# Designing a minibinder against UreE

UreE is a urease accessory protein that helps deliver nickel to urease. The target here came from Lactobacillales, and its sequence may cover just one domain.

Target sequence: MILTHVYRKIEEIPNIDTYHLETATVSSDDLMKSILRVKTDHGNEYGIRLEDPSQIMENGTTFQLGDHELLVLNVLADEAIVITPKDINEMGVIAHLLGNLHKPIQVQNGQITLLFDKVVVLTLDKHRVNYEIKKVTLDQPMRYADLTNGK

The binder was a 73-residue miniprotein.

Starting design: SPLTEEEERSAREMLALIKFYVKNLVQNGKIEGEDAEAYAAFLLAFFKFLQKEKGDEEARKIMIRILRRLANQ

Here is the predicted structure of the unmutated complex.
Amino acid sequence: MILTHVYRKIEEIPNIDTYHLETATVSSDDLMKSILRVKTDHGNEYGIRLEDPSQIMENGTTFQLGDHELLVLNVLADEAIVITPKDINEMGVIAHLLGNLHKPIQVQNGQITLLFDKVVVLTLDKHRVNYEIKKVTLDQPMRYADLTNGK
Amino acid sequence: SPLTEEEERSAREMLALIKFYVKNLVQNGKIEGEDAEAYAAFLLAFFKFLQKEKGDEEARKIMIRILRRLANQ
Repeated sequence: MILTHVYRKIEEIPNIDTYHLETATVSSDDLMKSILRVKTDHGNEYGIRLEDPSQIMENGTTFQLGDHELLVLNVLADEAIVITPKDINEMGVIAHLLGNLHKPIQVQNGQITLLFDKVVVLTLDKHRVNYEIKKVTLDQPMRYADLTNGK
Repeated sequence: SPLTEEEERSAREMLALIKFYVKNLVQNGKIEGEDAEAYAAFLLAFFKFLQKEKGDEEARKIMIRILRRLANQ
């Protein structure tokens, strides 16, 4: 069965206690894929391919399986690189370096966050960039840097 | 004072949400699996306290904010 439309966030569904819930555990990296296959805690398998690319999948996103039956996404934390540039000039250099590596990034509060990649770490070390590795759970999808995919 | 029927209904709904988030915390290694029921019980008791102190609508908003923040640490 292929699921093509997000229903609602689990906390927004009235009478959620009356629903049969099947939980699919996925990584944050899996959410970046255009096609995702999941297996639920009940052993059922589903494909997910969103017809609307503006729809967002995150922890607690649901899909309808039937009347009062939902698939709910349980998102695990992934390792991420969190970069803290010294100033605006270093931010520009880092953005250029990461653009050349075609990595999806998040830019917020003067920091750049992207999923762990050893090539990125080696590049940051070579340029003596200040960064740390930590586990994060995405409550918003990371976005591509508008390389060729756009939004 | 005991909960009204409406408050009991809302508490059952909130418990389902709490269970989802507690399972996420266990699977992310933030709490131990053996502690899951205790965490869920504490969170539900806190929700019921908020229902009496601030009303159901505000209690729900506060609890959802807490659950989302716990999951996103």

The site had two neighboring parts. On one side, short target helices and a connecting loop presented Ile10, Glu11, Asn15, Ile16 and Asp17. On the other, strands and loops offered Thr23, Thr25, Asn59, Gly60 and the stretch from Val72 to Ala77. The binder's first helix lay across both, while its third helix reached target Glu11.

Every structure and binding outcome here was computed, and none was measured. Each trial altered the working design, meaning the best one so far, and was compared with it.

## The middle of the first helix

Trial 1 made the changes Ala16Lys + Arg60His, and the modelled interface deteriorated sharply. Binder Ala16 had rested against target Asp17. The lysine also reached target Ile16 and Leu21 and hydrogen-bonded to the backbone of Asp17 and Tyr19. In the binder's third helix, His60 lost the arginine's faint touch on target Glu11. Elsewhere, binder Leu17 left target Ile16, and binder Gln27 lost its bond to target Thr25. Neither change could be blamed alone, and both were dropped.

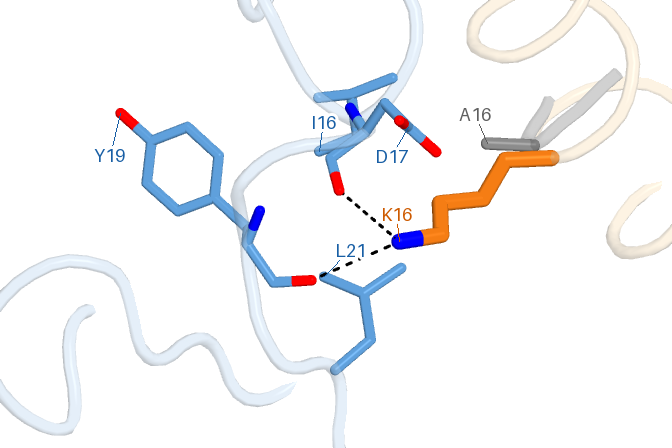
Ala16Lys beside target Ile16, Asp17, Tyr19 and Leu21, with the old side chain gray, the new one orange and target residues blue. Dashes in these pictures mark polar contacts in a single prediction; the text goes by what most predictions agree on, which may be fewer bonds.

Trial 2, Leu17Ile, was predicted to bind better. The leucine had packed against target Ile10, Glu11 and Ile16, while the isoleucine kept only Glu11 and Ile16. The contacts did not explain the gain, though a side chain that branches closer to the backbone may have fitted this partly hydrophobic patch more comfortably. Ile17 entered the working design.

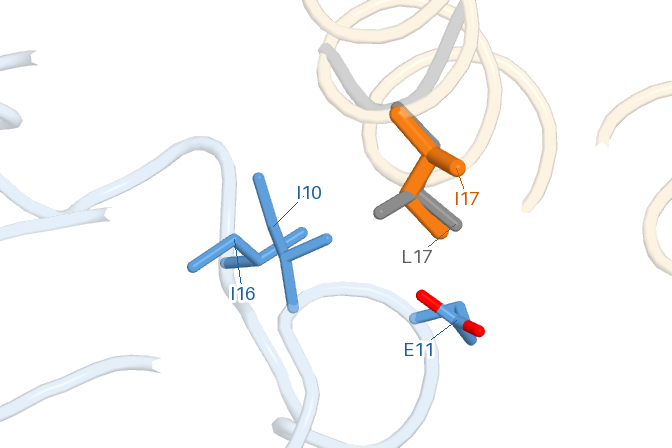
Leu17Ile with target Ile10, Glu11 and Ile16.

## The first helix along the strands

Trial 3 combined Asn28Arg + Ile64Pro and was computed to be highly unfavorable. At the far end of the first helix, Arg28 stayed against target Leu76 but traded the asparagine's hydrogen bond to the Ala77 backbone for a salt bridge with Asp78. Binder Pro64 still touched target Glu11, but the binder shifted on the target. Proline disrupts helical hydrogen bonding and may have distorted the third helix, though its effect was not isolated. The pair was discarded.

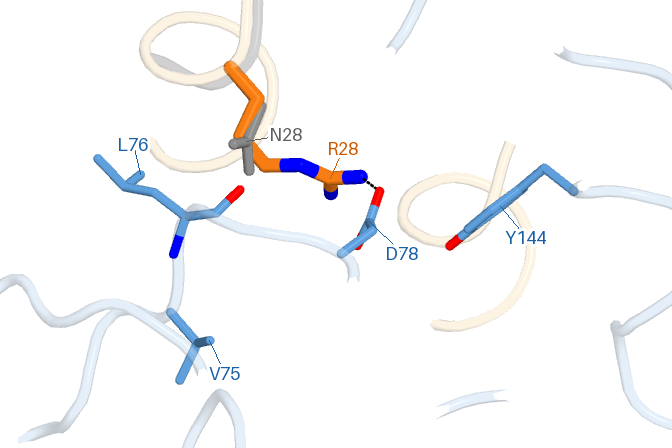
Asn28Arg near target Val75, Leu76 and Asp78, with the old binder laid onto the new pose.

With Arg9Lys + Lys23Phe in trial 4, the modelled interface improved. Binder Lys9 kept the arginine's hydrogen bond to target Asn15 but not its salt bridge with Asp17. Binder position 23 gave up a salt bridge with target Asp41 and laid its new ring against target Thr23 and Asn74, while binder Gln27 lost its bond to Asn74. Exposed salt bridges compete with water, so the added packing may have been worth more. Both changes were carried forward, with the credit undivided.

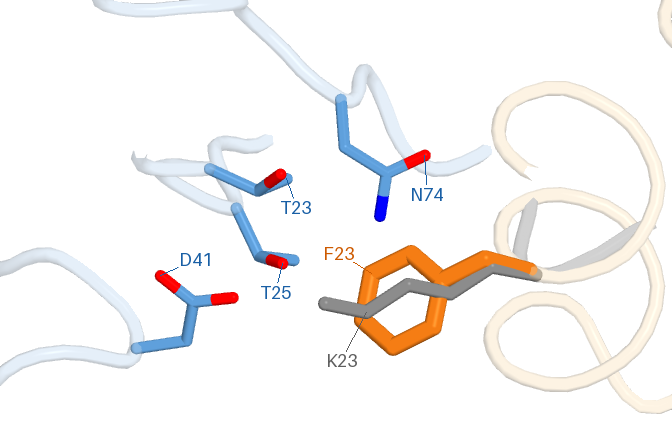
Lys23Phe among target Thr23, Thr25, Asp41 and Asn74.

## Polar and nonpolar contacts across the site

Trial 5, Glu13His + Asn24Leu, was expected to be a far weaker binder, and the complex could not be placed with confidence. Binder Glu13 had hydrogen-bonded to the backbone of target Asn15. Binder Asn24 had bonded to target Asn59, Asn74 and the Val75 backbone, which a leucine side chain cannot do. Either loss could have mattered, and neither change was kept.

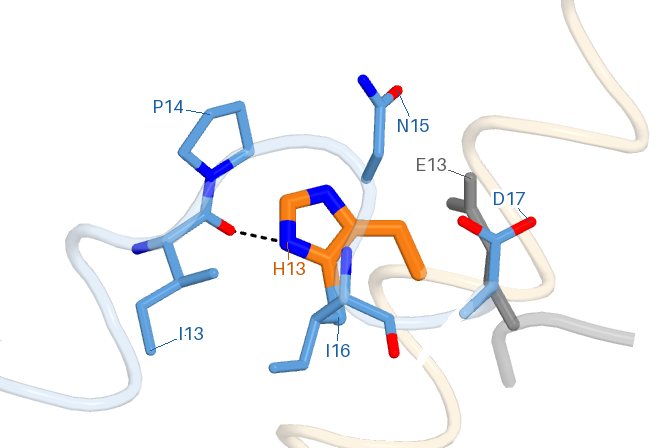
Glu13His beside target Pro14, Asn15, Ile16 and Asp17.

Ile17Tyr, in trial 6, was expected to reduce affinity greatly. No reliable binding arrangement emerged. The long, rigid phenol side chain was probably too bulky for the space where the isoleucine had met target Glu11 and Ile16, and Ile17 stayed.

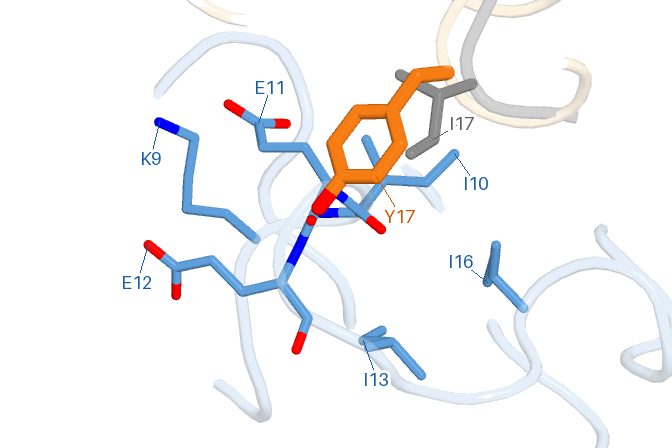
Ile17Tyr near target Ile10, Glu11 and Ile16, with the variant laid onto the earlier design's pose.

Trial 7 tested Phe20Tyr, which was predicted to bind much worse. Binder Phe20 had nestled among target Ile10, Asn59, Gly60, Val72, Leu73 and Asn74. The tyrosine kept these neighbors and added hydrogen bonds to Asn59 and the backbone of Gly60 and Leu73, but the binder moved. The pocket seemingly made room for the hydroxyl only at a cost to the overall fit, so the phenylalanine remained.

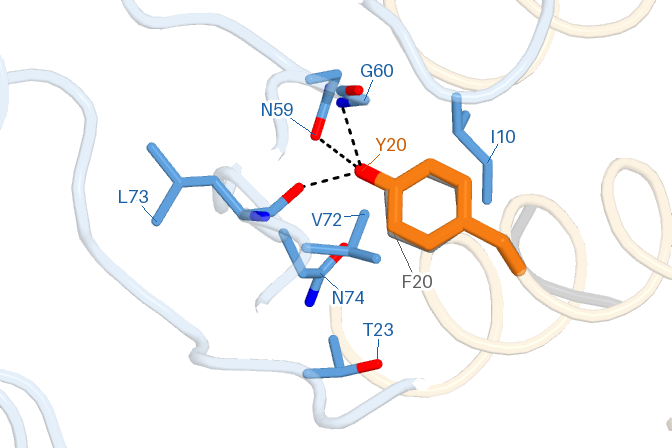
Phe20Tyr among target Ile10, Asn59, Gly60, Val72, Leu73 and Asn74.

In trial 8, Phe23Lys + Ile64Leu was computed to be unfavorable. Binder Lys23 regained its salt bridge with target Asp41 and hydrogen-bonded to target Thr23, but the ring's packing against Asn74 was gone. Binder Leu64 touched target Glu11 as the isoleucine had. Together with trial 4, this suggested that the strand surface preferred a ring to a charge, although neither trial isolated it. Both changes were set aside.

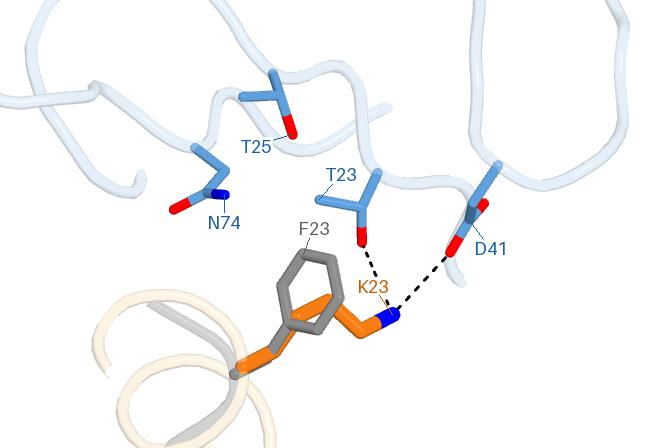
Phe23Lys with target Thr23, Thr25, Asp41 and Asn74.

The modelled interface deteriorated badly in trial 9, with Asn24His + Ile64Met. The binder's placement became uncertain, leaving no dependable contacts for His24 or for Met64, whose predecessor had touched target Glu11. Histidine can form hydrogen bonds, but its ring may not reproduce the amide's fit to target Asn59, Asn74 and Val75. The methionine could also have contributed, and the pair was dropped.

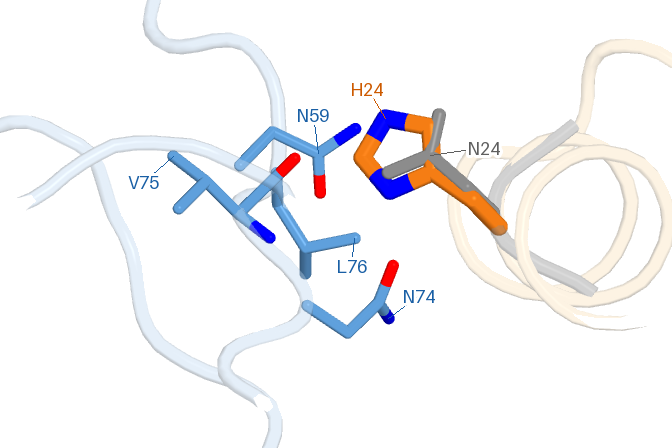
Asn24His near target Asn59, Asn74 and Val75, with the variant laid onto the earlier design's pose.

## Around target Asn15 and Asp17

Trial 10 made the single change Glu13Ile and was expected to be a much weaker binder. The glutamate had packed against target Asn15 and Ile16 and bonded to the Asn15 backbone, despite the like charge of Asp17 nearby. The isoleucine touched only Asp17, and the binder adopted a different pose. The backbone bond apparently helped hold the helix in register, outweighing any repulsion. Glu13 was retained.

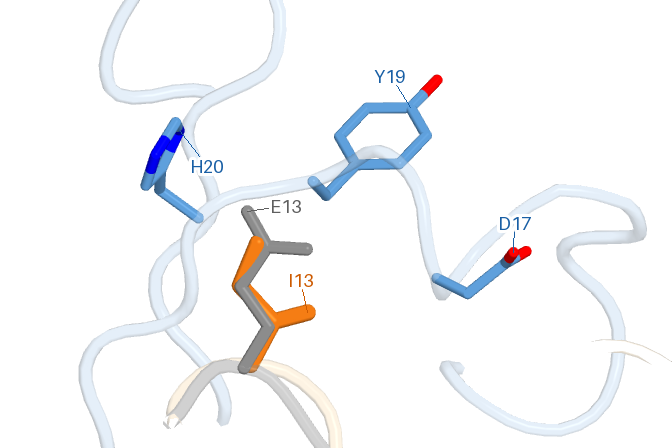
Glu13Ile near target Asp17, Tyr19 and His20, with the old binder laid onto the new pose.

Arg12His followed in trial 11 and was computed to be strongly unfavorable. Binder Arg12 had packed against target Asp17 and formed a salt bridge with it, whereas the variant had no convincing pose. Histidine is shorter and mostly uncharged at neutral pH, so it probably could not replace that pairing. The arginine stayed.

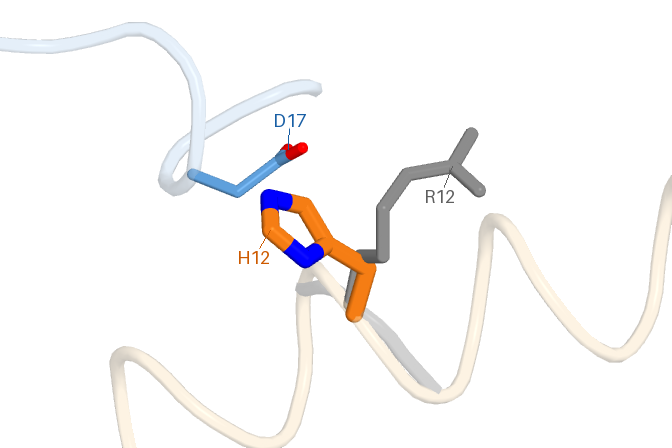
Arg12His and target Asp17, with the variant laid onto the earlier design's pose.

Trial 12, Ala16Met + Ile64Met, was predicted to bind worse. Binder Met16 extended the alanine's contact with target Asp17 to Leu21, and binder Met64 remained against target Glu11. However, binder Tyr21 lost its hydrogen bond to Glu11. That loss may have outweighed the extra packing, but it could not be assigned to either methionine. Neither was kept.

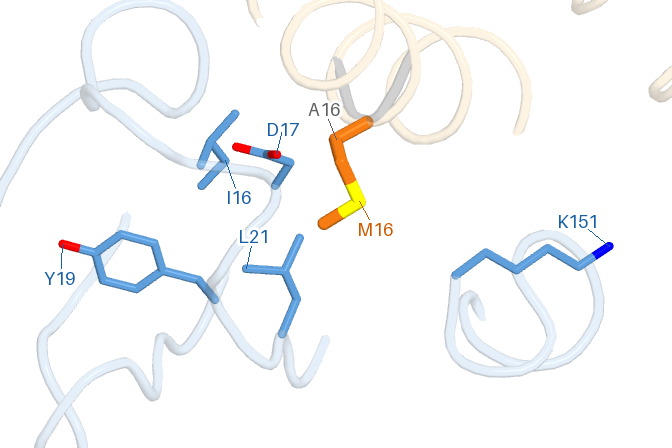
Ala16Met near target Ile16, Asp17, Tyr19 and Leu21, with the old binder laid onto the new pose.

## Target Asn74, Glu11 and their neighbors

Trial 13 introduced Gln27Thr + Ile64Val, a pair expected to enhance affinity. In the working design, binder Gln27 only grazed target Asn74 and Leu76. The shorter, less flexible threonine hydrogen-bonded to Asn74, while binder Val64 preserved the contact with target Glu11. The new bond was a plausible source of the gain, though the valine may have helped. Both joined the working design.

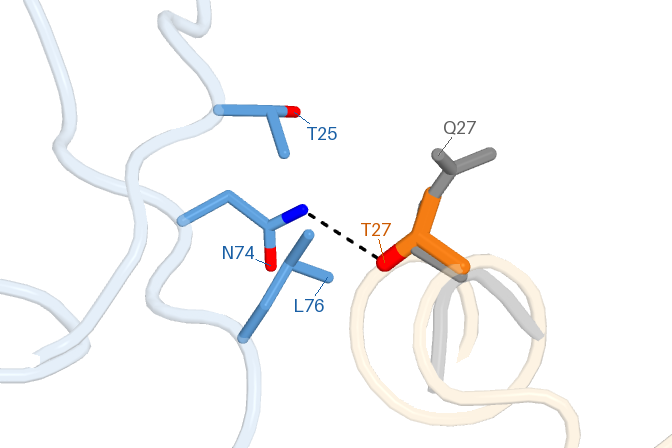
Gln27Thr with target Thr25, Asn74 and Leu76.

With Glu13Arg + Ile17Arg, trial 14 was expected to reduce affinity severely. Binder Arg13 packed against target Ile16 and Asp17 but lost the glutamate's bond to the Asn15 backbone. Binder Arg17 kept the isoleucine's neighbors and bonded to the backbone of target Ile13. The binder shifted, its Lys9 losing the bond to target Asn15 and its Arg12 no longer packing on Asp17. Positive charge might seem to suit this acidic patch, but neither arginine formed a salt bridge, and both were discarded.

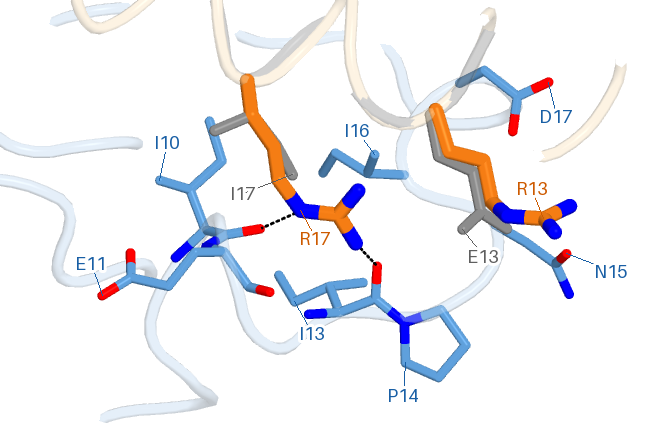
Glu13Arg + Ile17Arg along target Glu11, Ile13, Asn15, Ile16 and Asp17.

Trial 15, Phe20Pro, was predicted to bind far worse, with no trustworthy pose. Proline removed the ring that had filled the pocket between target Ile10 and Asn74, and it probably also disturbed the binder's first helix. Phe20 stayed.

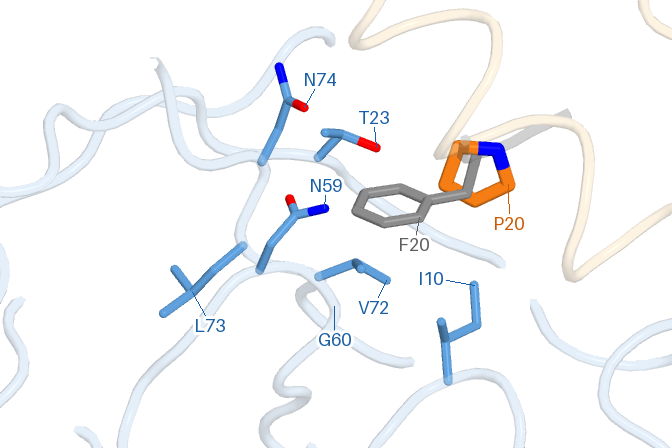
Phe20Pro near target Ile10, Asn59, Val72 and Asn74, with the variant laid onto the earlier design's pose.

## The rim of the interface

In trial 16, Ala16Arg + Phe23His left the modelled interface about as good as before. Binder Ala16 had only brushed the target, while the arginine packed against target Ile16, Asp17 and Leu21. Binder His23 merely skimmed the strands where the phenylalanine had packed, and binder Ile17 lost touch with target Ile16. Gains and losses may have cancelled, and the working design was unchanged.

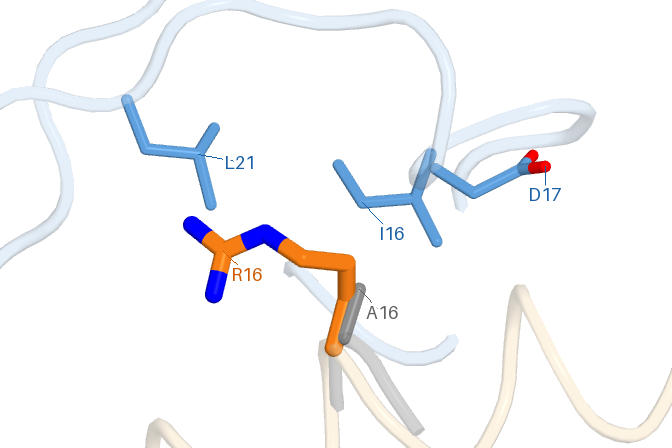
Ala16Arg beside target Ile16, Asp17 and Leu21.

Trial 17, Arg68Tyr, was computed to be roughly neutral. In the binder's third helix, Arg68 had formed a salt bridge with target Glu11 while sitting near the like charge of target Lys9. The tyrosine hydrogen-bonded to both and still packed on Glu11. Giving up an attraction along with a repulsion was apparently an even trade, and the change was not adopted.

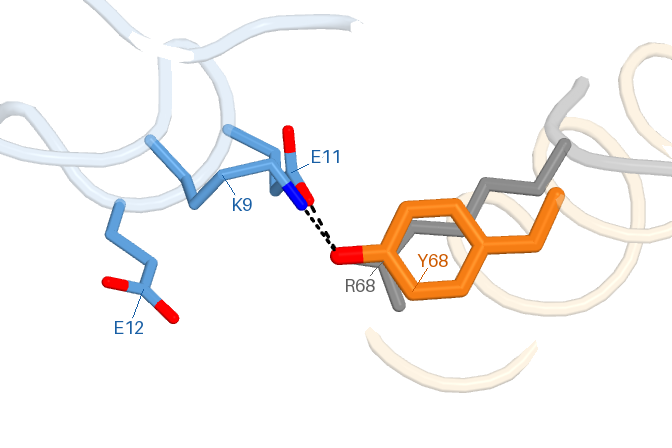
Arg68Tyr with target Lys9, Glu11 and Glu12.

Ala16Lys + Arg68Lys, in trial 18, was predicted to bind about as well as the working design. Binder Lys16 made the same contacts as in trial 1, and Lys68 matched the arginine's. Binder Lys9 gained a salt bridge with target Asp17, while binder Arg12 and Glu13 lost packing on Asp17 and Asn15, respectively. Tolerance of Lys16 here cast suspicion on Arg60His in trial 1, although the surrounding design differed. Neither lysine was kept.

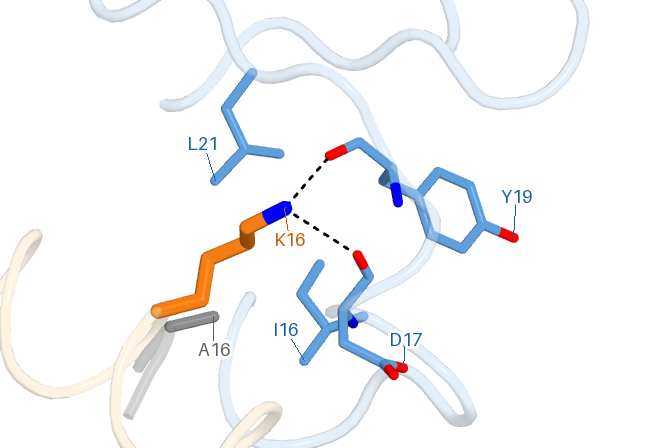
Ala16Lys with target Ile16, Asp17, Tyr19 and Leu21.

## What this target wants from a binder

The best design came from trial 13 and carried Arg9Lys + Leu17Ile + Lys23Phe + Gln27Thr + Ile64Val. Its interface was modelled with confidence, and it was expected to be a far stronger binder than the starting design.

Final design: SPLTEEEEKSAREMLAIIKFYVFNLVTNGKIEGEDAEAYAAFLLAFFKFLQKEKGDEEARKIMVRILRRLANQ

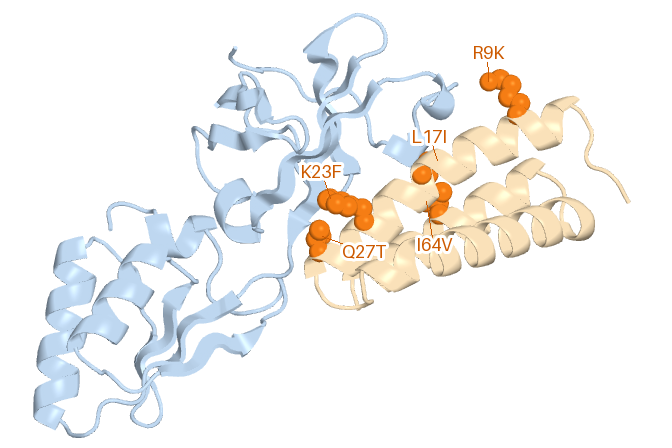
The final complex, with the target pale blue, the binder pale orange and side chains that differ from the start as orange spheres.

The predictions favored a first helix centered on binder Phe20, filling the pocket by target Ile10 and Val72, with compact Ile17 against target Glu11 and Ile16. At one end, they favored binder Arg12 paired with target Asp17 and binder Glu13 bonded to the target's Asn15 backbone. Toward the other, they favored Asn24's amide bonding to target Asn59, Asn74 and Val75, flanked by a ring at binder position 23 and a small hydrogen-bonding residue at 27. Those last three preferences rested on paired changes, as did Lys9 and Val64.

Binder Tyr21 and Asn28 kept their hydrogen bonds to the target in the final model. Position 68 accepted arginine, lysine or tyrosine against target Glu11, and larger side chains at 16 brought no clear benefit.

The predictions argued against bulky residues at binder position 17, a hydroxyl on the ring at 20, proline within the helices, and giving up the polar contacts at 12, 13 or 24. Extra hydrogen bonds or salt bridges did not pay off when the binder shifted to make them.